Designing a minibinder for a DUF3703 protein

The target is a DUF3703 domain-containing protein from Pseudomonadota. Its binding site combines a largely hydrophobic helical surface with neighboring loops that carry polar, charged and nonpolar side chains.

Target sequence: MLNTGLSRIEAFEAAMAEAGQHGAVGDARSAFAALERAHVLGQLDFVPHLRVHWQMLRVGWSAGDWREVIGQVLRIALVPIGHLVGRLPMGNTGGANVSAFKPMAIPPELKRLIEERDR

Starting minibinder, 73 residues: SEKALKAAKALKAVIARQFKKEYDGYEDDLEEAREAGDEDAEEEIEEILDWIDELYKYMPIFFKLLFKALANN

Computed backbone of the complex, before any changes:
């Protein structure tokens, strides 16, 4: 359910906290799903963007998902380059299961939060 | 540190290989879209290829600076 009234940054931090809670009980799938939302919300800001990929790496490591771990190492290296050139694949969920270069449809509830930042 | 520099060089090689893999895959997809006459897919894929090309242009510069910073430590 959507939290009306939250700013983009507040929604980002809530998603990061949710991911941490799922990670603490070993629910990697739910932790990753929360991190995908956090990635969409934080992608435009360098530090939040990097934080999401770091946490995805940690979740993959804890779950023994070495494809994810390697993919996140690559994505962490790509973050500074993407922000330097100013071209980011908007709406990308950030996981190793999708192309690092693919723009993706942004769910409407997240799109509203992102557009409020642009005001 | 020599360990950090060696790791960074290995990472550069992996990333370059990933860029080529992604690019070649999208080139194949573009060819399929052209054969199918799917102009919307063609346009979308061409934009992705352009992004990959632009990011790849900065990769040597990024790694050159990274290697220099690591070698001085």
């Amino acid at each position: 359910m959507l939290n009306t009234g939250l700013s983009r940054i507040e929604a980002f931090e809530a998603a990061m906290a949710e991911a941490g809670q799922h990670g603490a009980v070993g629910d990697a799938r739910s932790a990753f799903a929360a991190l995908e939302r956090a990635h969409v919300l934080g992608q435009l800001d360098f530090v939040p963007h990097l934080r999401v990929h770091w946490q995805m790496l940690r979740v993959g490591w804890s779950a023994g998902d070495w494809r994810e771990v390697i993919g996140q190492v690559l994505r962490i290296a790509l973050v500074p380059i993407g922000h330097l050139v100013g071209r980011l694949p908007m709406g990308n969920t950030g996981g190793a299961n999708v192309s690092a270069f693919k723009p993706m449809a942004i769910p409407p509830e997240l799109k509203r939060l992102i557009e409020e930042r642009d005001r | 540190s020599e360990k950090a520099l060696k790791a960074a060089k290995a990472l550069k090689a992996v990333i370059a290989r990933q860029f080529k893999k992604e690019y070649d895959g999208y080139e194949d997809d573009l060819e399929e879209a052209r054969e199918a006459g799917d102009e919307d897919a063609e346009e979308e894929i061409e934009e992705i290829l352009d992004w990959i090309d632009e990011l790849y242009k900065y990769m040597p510069i990024f790694f050159k600076l990274l290697f220099k910073a690591l070698a001085n430590n």

All structures and binding changes described here are computed predictions, not laboratory observations. Each variant is made from, and compared with, the best design so far, called the working design. Binder positions 11 to 26 lie in its first helix and 44 to 62 in its second; every residue named from 70 upward is the target's.

Would the binder be predicted to bind better or worse after Q18G/Y26L?

Result: Worse. Binder Gln18 rests against target Leu74, and Tyr26 hydrogen-bonds to target Ser99. Glycine has no side chain and leucine no hydroxyl, so either loss could matter, but the variant has no reliable bound structure to check.

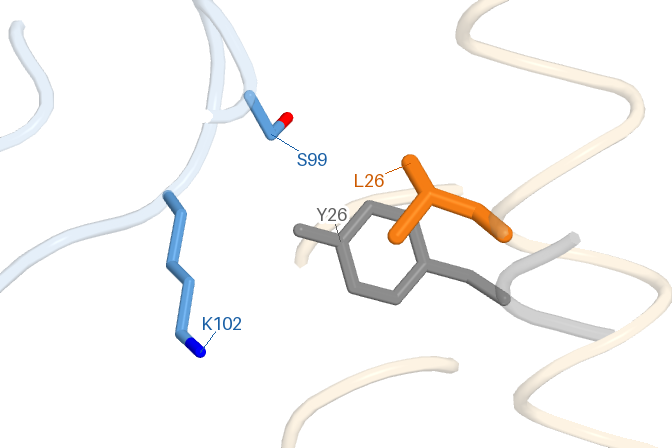
Y26L near target Ser99 and Lys102, with the old side chain gray, the new one orange and target residues blue. Only one of the repeated predictions is pictured each time, with dashes for its possible hydrogen bonds; some don't hold up in repeat predictions, and the text doesn't count them.

Does I52V/Y58N leave the predicted affinity intact?

Result: No, it drops. Binder Ile52 contacts target Phe101, while Tyr58 covers Val85. Both replacements are smaller and may bury less hydrophobic surface, though their placement is uncertain.

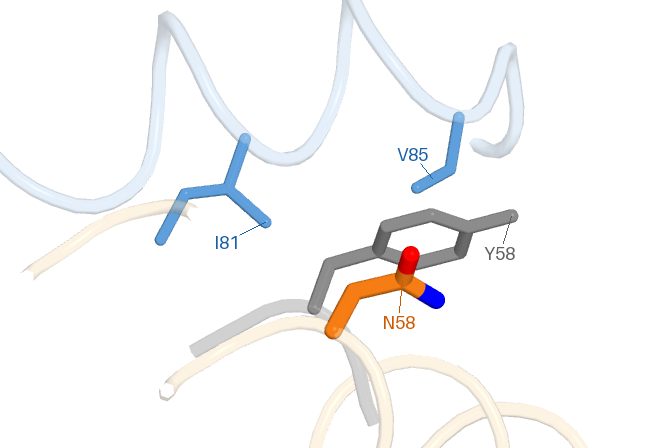
Y58N overlaid on the working design's pose, near target Ile81 and Val85.

Would E22R/L55Y/Y58R be a gain or a loss for modelled binding?

Result: A loss. Binder Glu22 hydrogen-bonds to target Ser99, Leu55 sits against Ile81 and Phe101, and Tyr58 meets Val85. No dependable pose emerges; reversing a charge and bringing polar groups to hydrophobic contacts are both plausible costs.

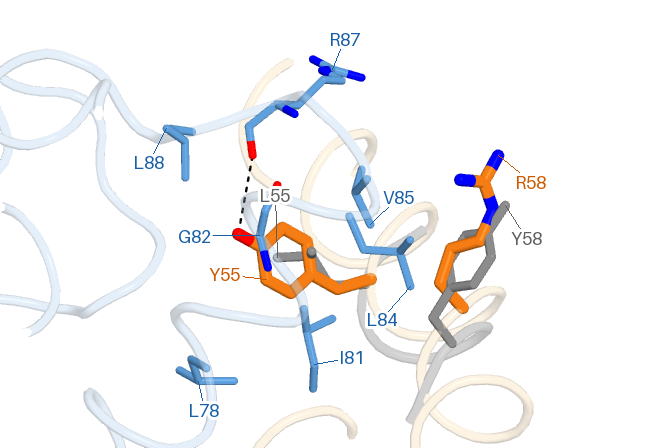
L55Y/Y58R near target Ile81, Val85 and Arg87.

In which direction does L11E/L55F/F62L push predicted binding?

Result: Downward. Binder Leu11 grazes target Val73 and Ala77, while Leu55 and Phe62 both meet Ile81. The swaps put a charge near nonpolar residues and redistribute bulk around Ile81, which may spoil the fit. The new contacts are unresolved.

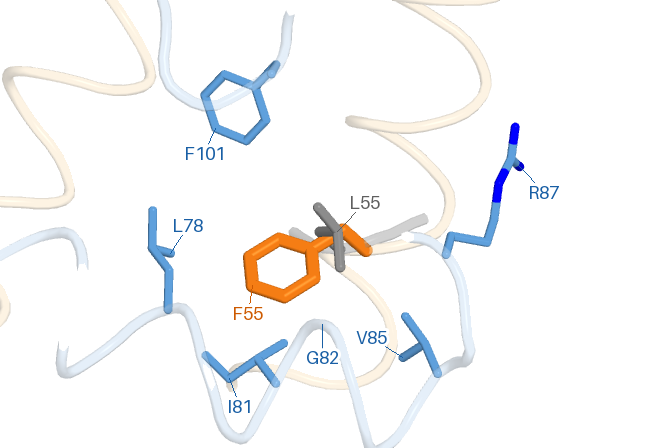
L55F overlaid on the working design's pose, near target Ile81, Val85 and Phe101.

Is the binder expected to bind better or worse after G25D/I52L/M59A?

Result: Worse. Binder Gly25 has no steady partner, but Ile52 touches target Phe101 and Met59 touches Ile81. Alanine lacks methionine's reach, and leucine branches differently from isoleucine. Either might loosen the packing, although no trustworthy pose shows how.

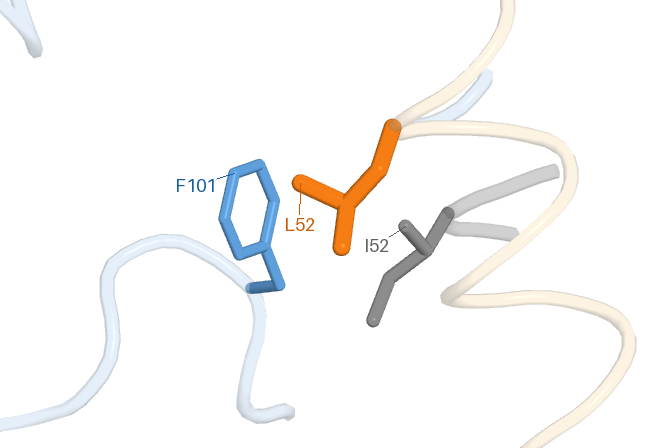
I52L beside target Phe101.

Does computed affinity hold up after L11Y/E22N?

Result: No, it falls. Tyrosine adds bulk where binder Leu11 skims the target helix, and asparagine may be too short to reproduce the Glu22 hydrogen bond to target Ser99. The variant cannot be placed with confidence.

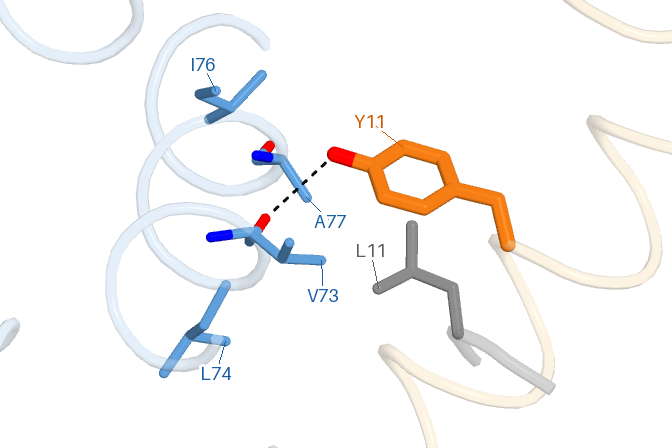
L11Y near target Val73, Leu74 and Ala77.

Would W51E/E54N/M59S be a gain or a loss for predicted binding?

Result: A loss. Binder Trp51 lies across target Arg87, Leu88, Pro89 and Pro103, Glu54 forms a salt bridge with Arg87, and Met59 meets Ile81. Hydrophobic bulk and the charge at position 54 go together, and without a clear pose their effects remain tangled.

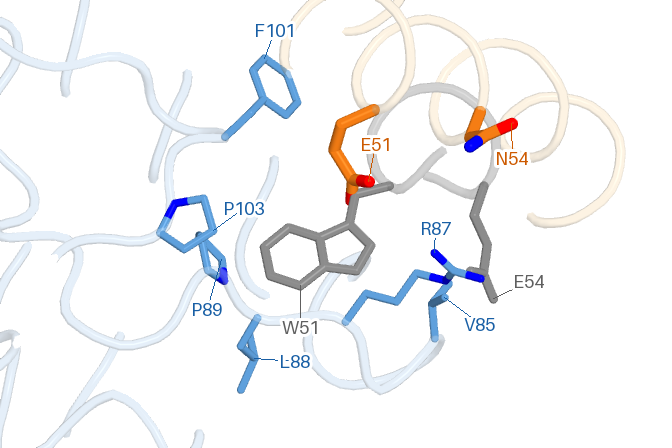
W51E/E54N near target Arg87, Leu88 and Pro89.

Which way does E22R/D50L/W51Q move modelled binding?

Result: Downward. The binder gives up the glutamate that bonds to target Ser99, an aspartate just within reach of Arg87, and the tryptophan against the loops. The new arrangement is uncertain, but a less negative surface may suit Arg87 less well.

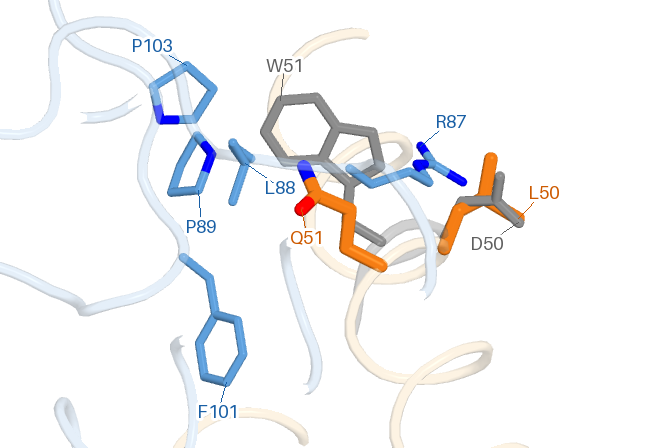
D50L/W51Q overlaid on the working design's pose, near target Arg87, Pro89 and Pro103.

Would predicted binding be better or worse after I48L/D50E?

Result: Worse. Binder Ile48 leans on target Pro103, and Asp50 brushes Arg87. Both swaps are conservative, yet no convincing complex results, and the contacts do not explain why. The starting sequence remains the working design.

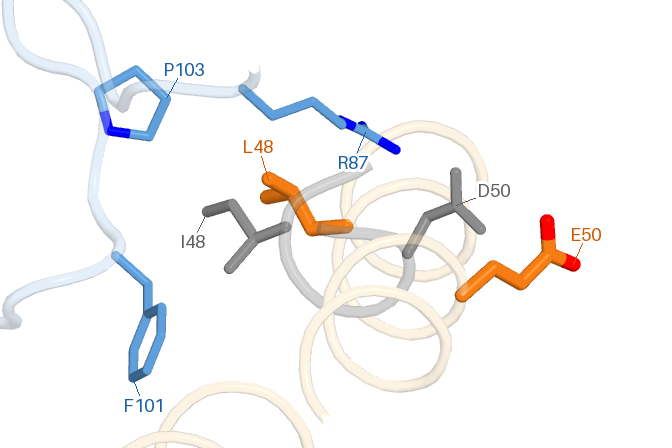
I48L/D50E overlaid on the working design's pose, near target Arg87, Phe101 and Pro103.

Does V14F/I15V leave the predicted affinity unchanged?

Result: No, it rises greatly. Binder Val14 has no steady target contact, whereas Phe14 reaches Ile70 and Leu74. Val15 keeps the Leu74 contact of Ile15, and Tyr26 now also nestles against target Ser99. The new ring covering hydrophobic helix surface is a likely explanation, though neither swap is tested alone. Both enter the working design.

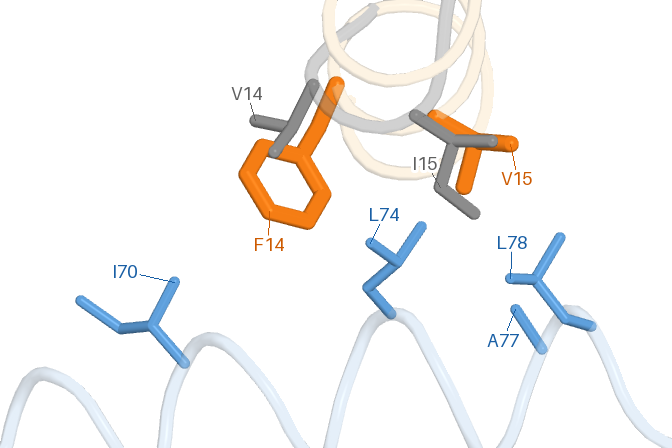
V14F/I15V near target Ile70, Leu74, Ala77 and Leu78.

Would L11F/E47D/L55I be a gain or a loss for computed binding?

Result: A loss. Binder Phe11 gains packing against target Val73, Leu74 and Ala77, and Asp47 gains a salt bridge to Arg87. However, Leu55 touches Ile81, Val85 and Phe101 in the working design, while Ile55 keeps only Ile81. Binder Phe14 also loses Leu74, and Phe62 trades Pro80 for Ala77. The lost packing seems to outweigh the additions.

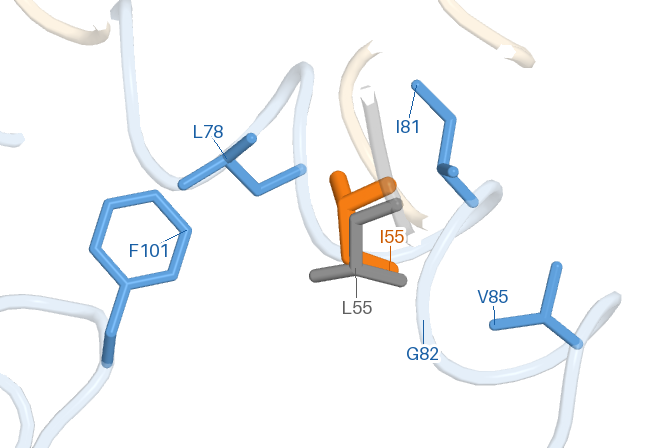
L55I near target Ile81, Val85 and Phe101.

In which direction does E47D/F62Q push predicted binding?

Result: Downward. Binder position 47 only grazes target Arg87 with either acid. Gln62 stays against Pro80 and Ile81 and adds hydrogen bonds to the backbone of Ala77 and Ile81. Those bonds may not repay the loss of a hydrophobic ring and the cost of stripping water from an amide.

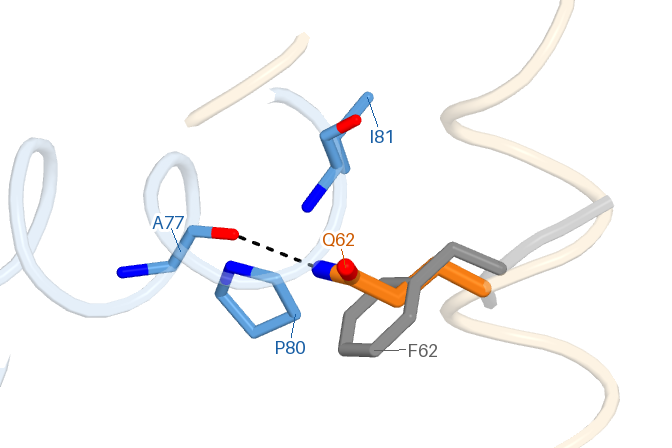
F62Q near target Ala77, Pro80 and Ile81.

Is the binder expected to bind better or worse after F19R/E44D/E47S?

Result: Far worse. Binder Phe19 spans target Leu78 and Phe101, linking helix and loop, whereas Glu44 and Glu47 make only glancing contacts. A charge in that hydrophobic junction is the likeliest cause, though there is no reliable pose to confirm it.

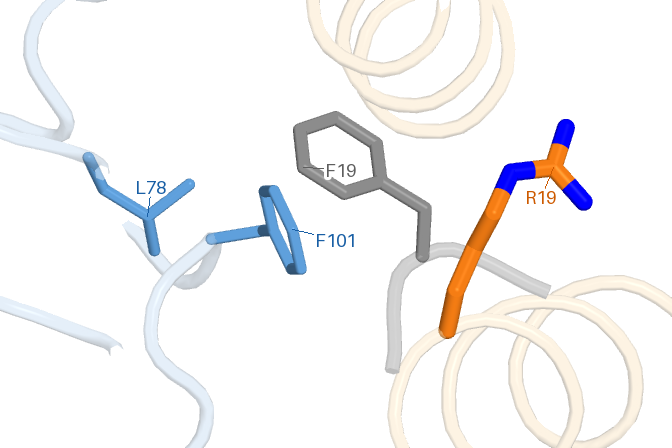
F19R near target Leu78 and Phe101.

Does Y26E/W51D/E54F leave the modelled affinity intact?

Result: No, it drops sharply. Binder Tyr26 hydrogen-bonds to target Ser99, Trp51 lies along the loop and bonds to the Arg87 backbone, and Glu54 pairs with that arginine's charge. The variant finds no settled position, perhaps because these loop contacts are all disturbed at once.

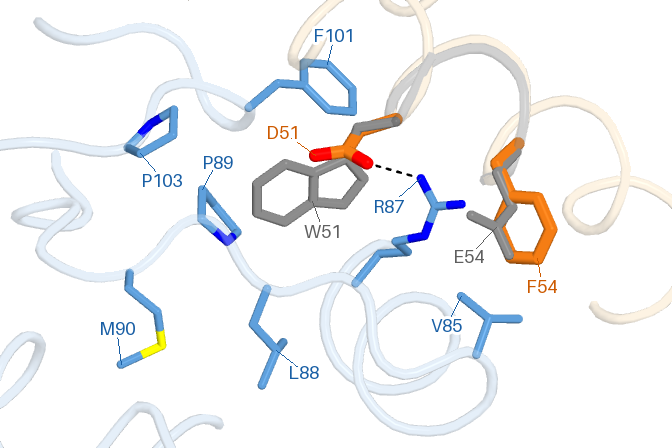
W51D/E54F near target Val85, Arg87 and Pro89.

Would L11I/W51E/L55V be a gain or a loss for predicted binding?

Result: A large loss. Binder Leu11 is peripheral, but Trp51 covers the target's Arg87 loop and Leu55 joins Ile81, Val85 and Phe101. Shrinking both may leave too little packing, although the bound structure is uncertain and no single swap can be blamed. The working design still carries only V14F/I15V.

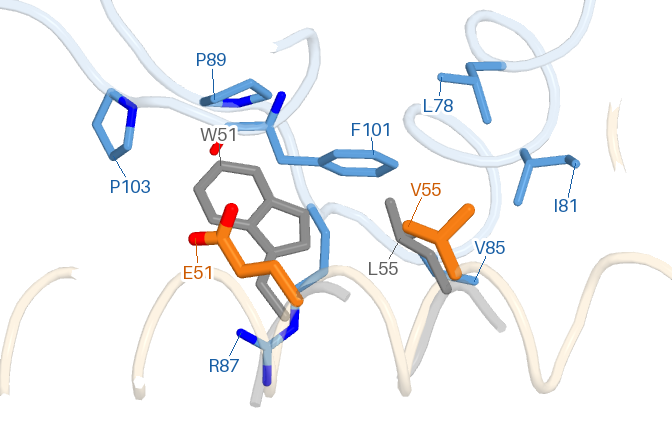
W51E/L55V near target Ile81, Arg87 and Phe101.

Which way does V15M/Q18V/W51E move computed binding?

Result: Upward. Binder Met15 extends beyond target Leu74 to Ala77 and Leu78, while Val18 keeps the Leu74 contact. Glu51 loses tryptophan's backbone bond and Leu88 contact but lies against Arg87, Pro89 and Phe101, and Glu54 gains packing with Arg87. Tryptophan is thus dispensable here, and the earlier losses with W51E may owe much to its companion swaps. All three swaps are carried forward.

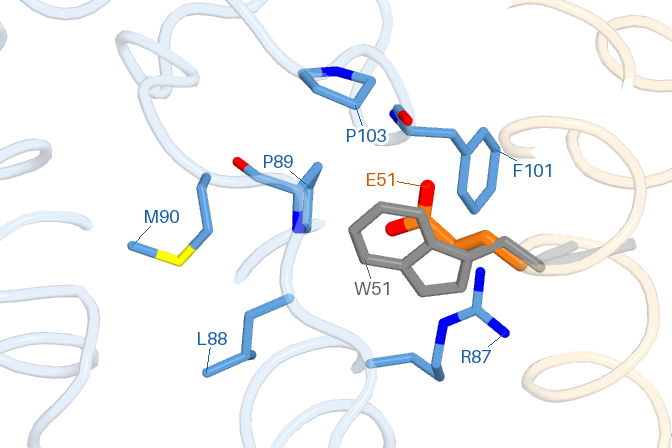
W51E near target Arg87, Pro89 and Phe101.

Would the binder be predicted to bind better or worse after M15V/V18G/E51L?

Result: Better. Binder Leu51 meets the same target residues as Glu51, and its nonpolar side chain probably suits Pro89 and Phe101 better. Val15 retreats to Leu74 alone, Gly18 hardly reaches it, and Glu47 loses a salt bridge to Arg87. Meanwhile, binder Phe14 adds target Val73, and Glu22 gains packing with Ser99 and a hydrogen bond to the Ala100 backbone. The swaps share the credit, and all are kept.

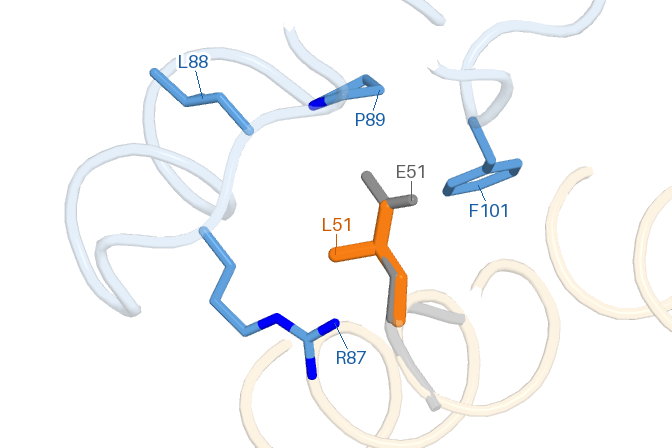
E51L near target Arg87, Pro89 and Phe101.

This last variant is the best overall. It differs from the start by V14F/I15V/Q18G/W51L, has a confidently modelled interface and is predicted to bind far better.

Final sequence: SEKALKAAKALKAFVARGFKKEYDGYEDDLEEAREAGDEDAEEEIEEILDLIDELYKYMPIFFKLLFKALANN

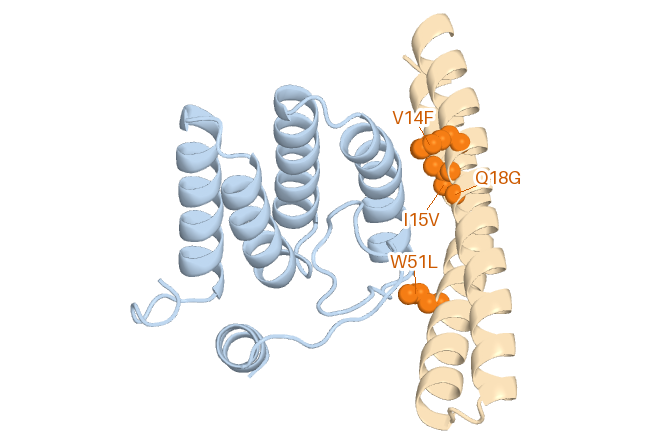
The final complex, with the target pale blue, the binder pale orange and side chains that differ from the start as orange spheres.

The predictions favor hydrophobic coverage of the target's helical surface and Phe101. On the binder's first helix, that means an aromatic ring at 14 against target Ile70, Val73 and Leu74, a nonpolar residue at 15, and phenylalanine at 19 between Leu78 and Phe101. Position 18 can do without a side chain in this setting. On the second helix, Ile48, Leu51, Ile52 and Leu55 gather around target Phe101, while Leu55, Tyr58, Met59 and Phe62 cover the patch formed by Pro80, Ile81 and Val85.

At the loops, the predictions favor hydrogen-bonding partners for target Ser99, supplied by binder Glu22 and Tyr26, and acids at 50 and 54 to pair with Arg87. They disfavor variants that make position 19 or 62 polar, shorten Met59, or replace Leu55 with an aromatic or beta-branched residue. Because every variant combines swaps, these preferences are inferences, and added contacts are best weighed against the packing they displace.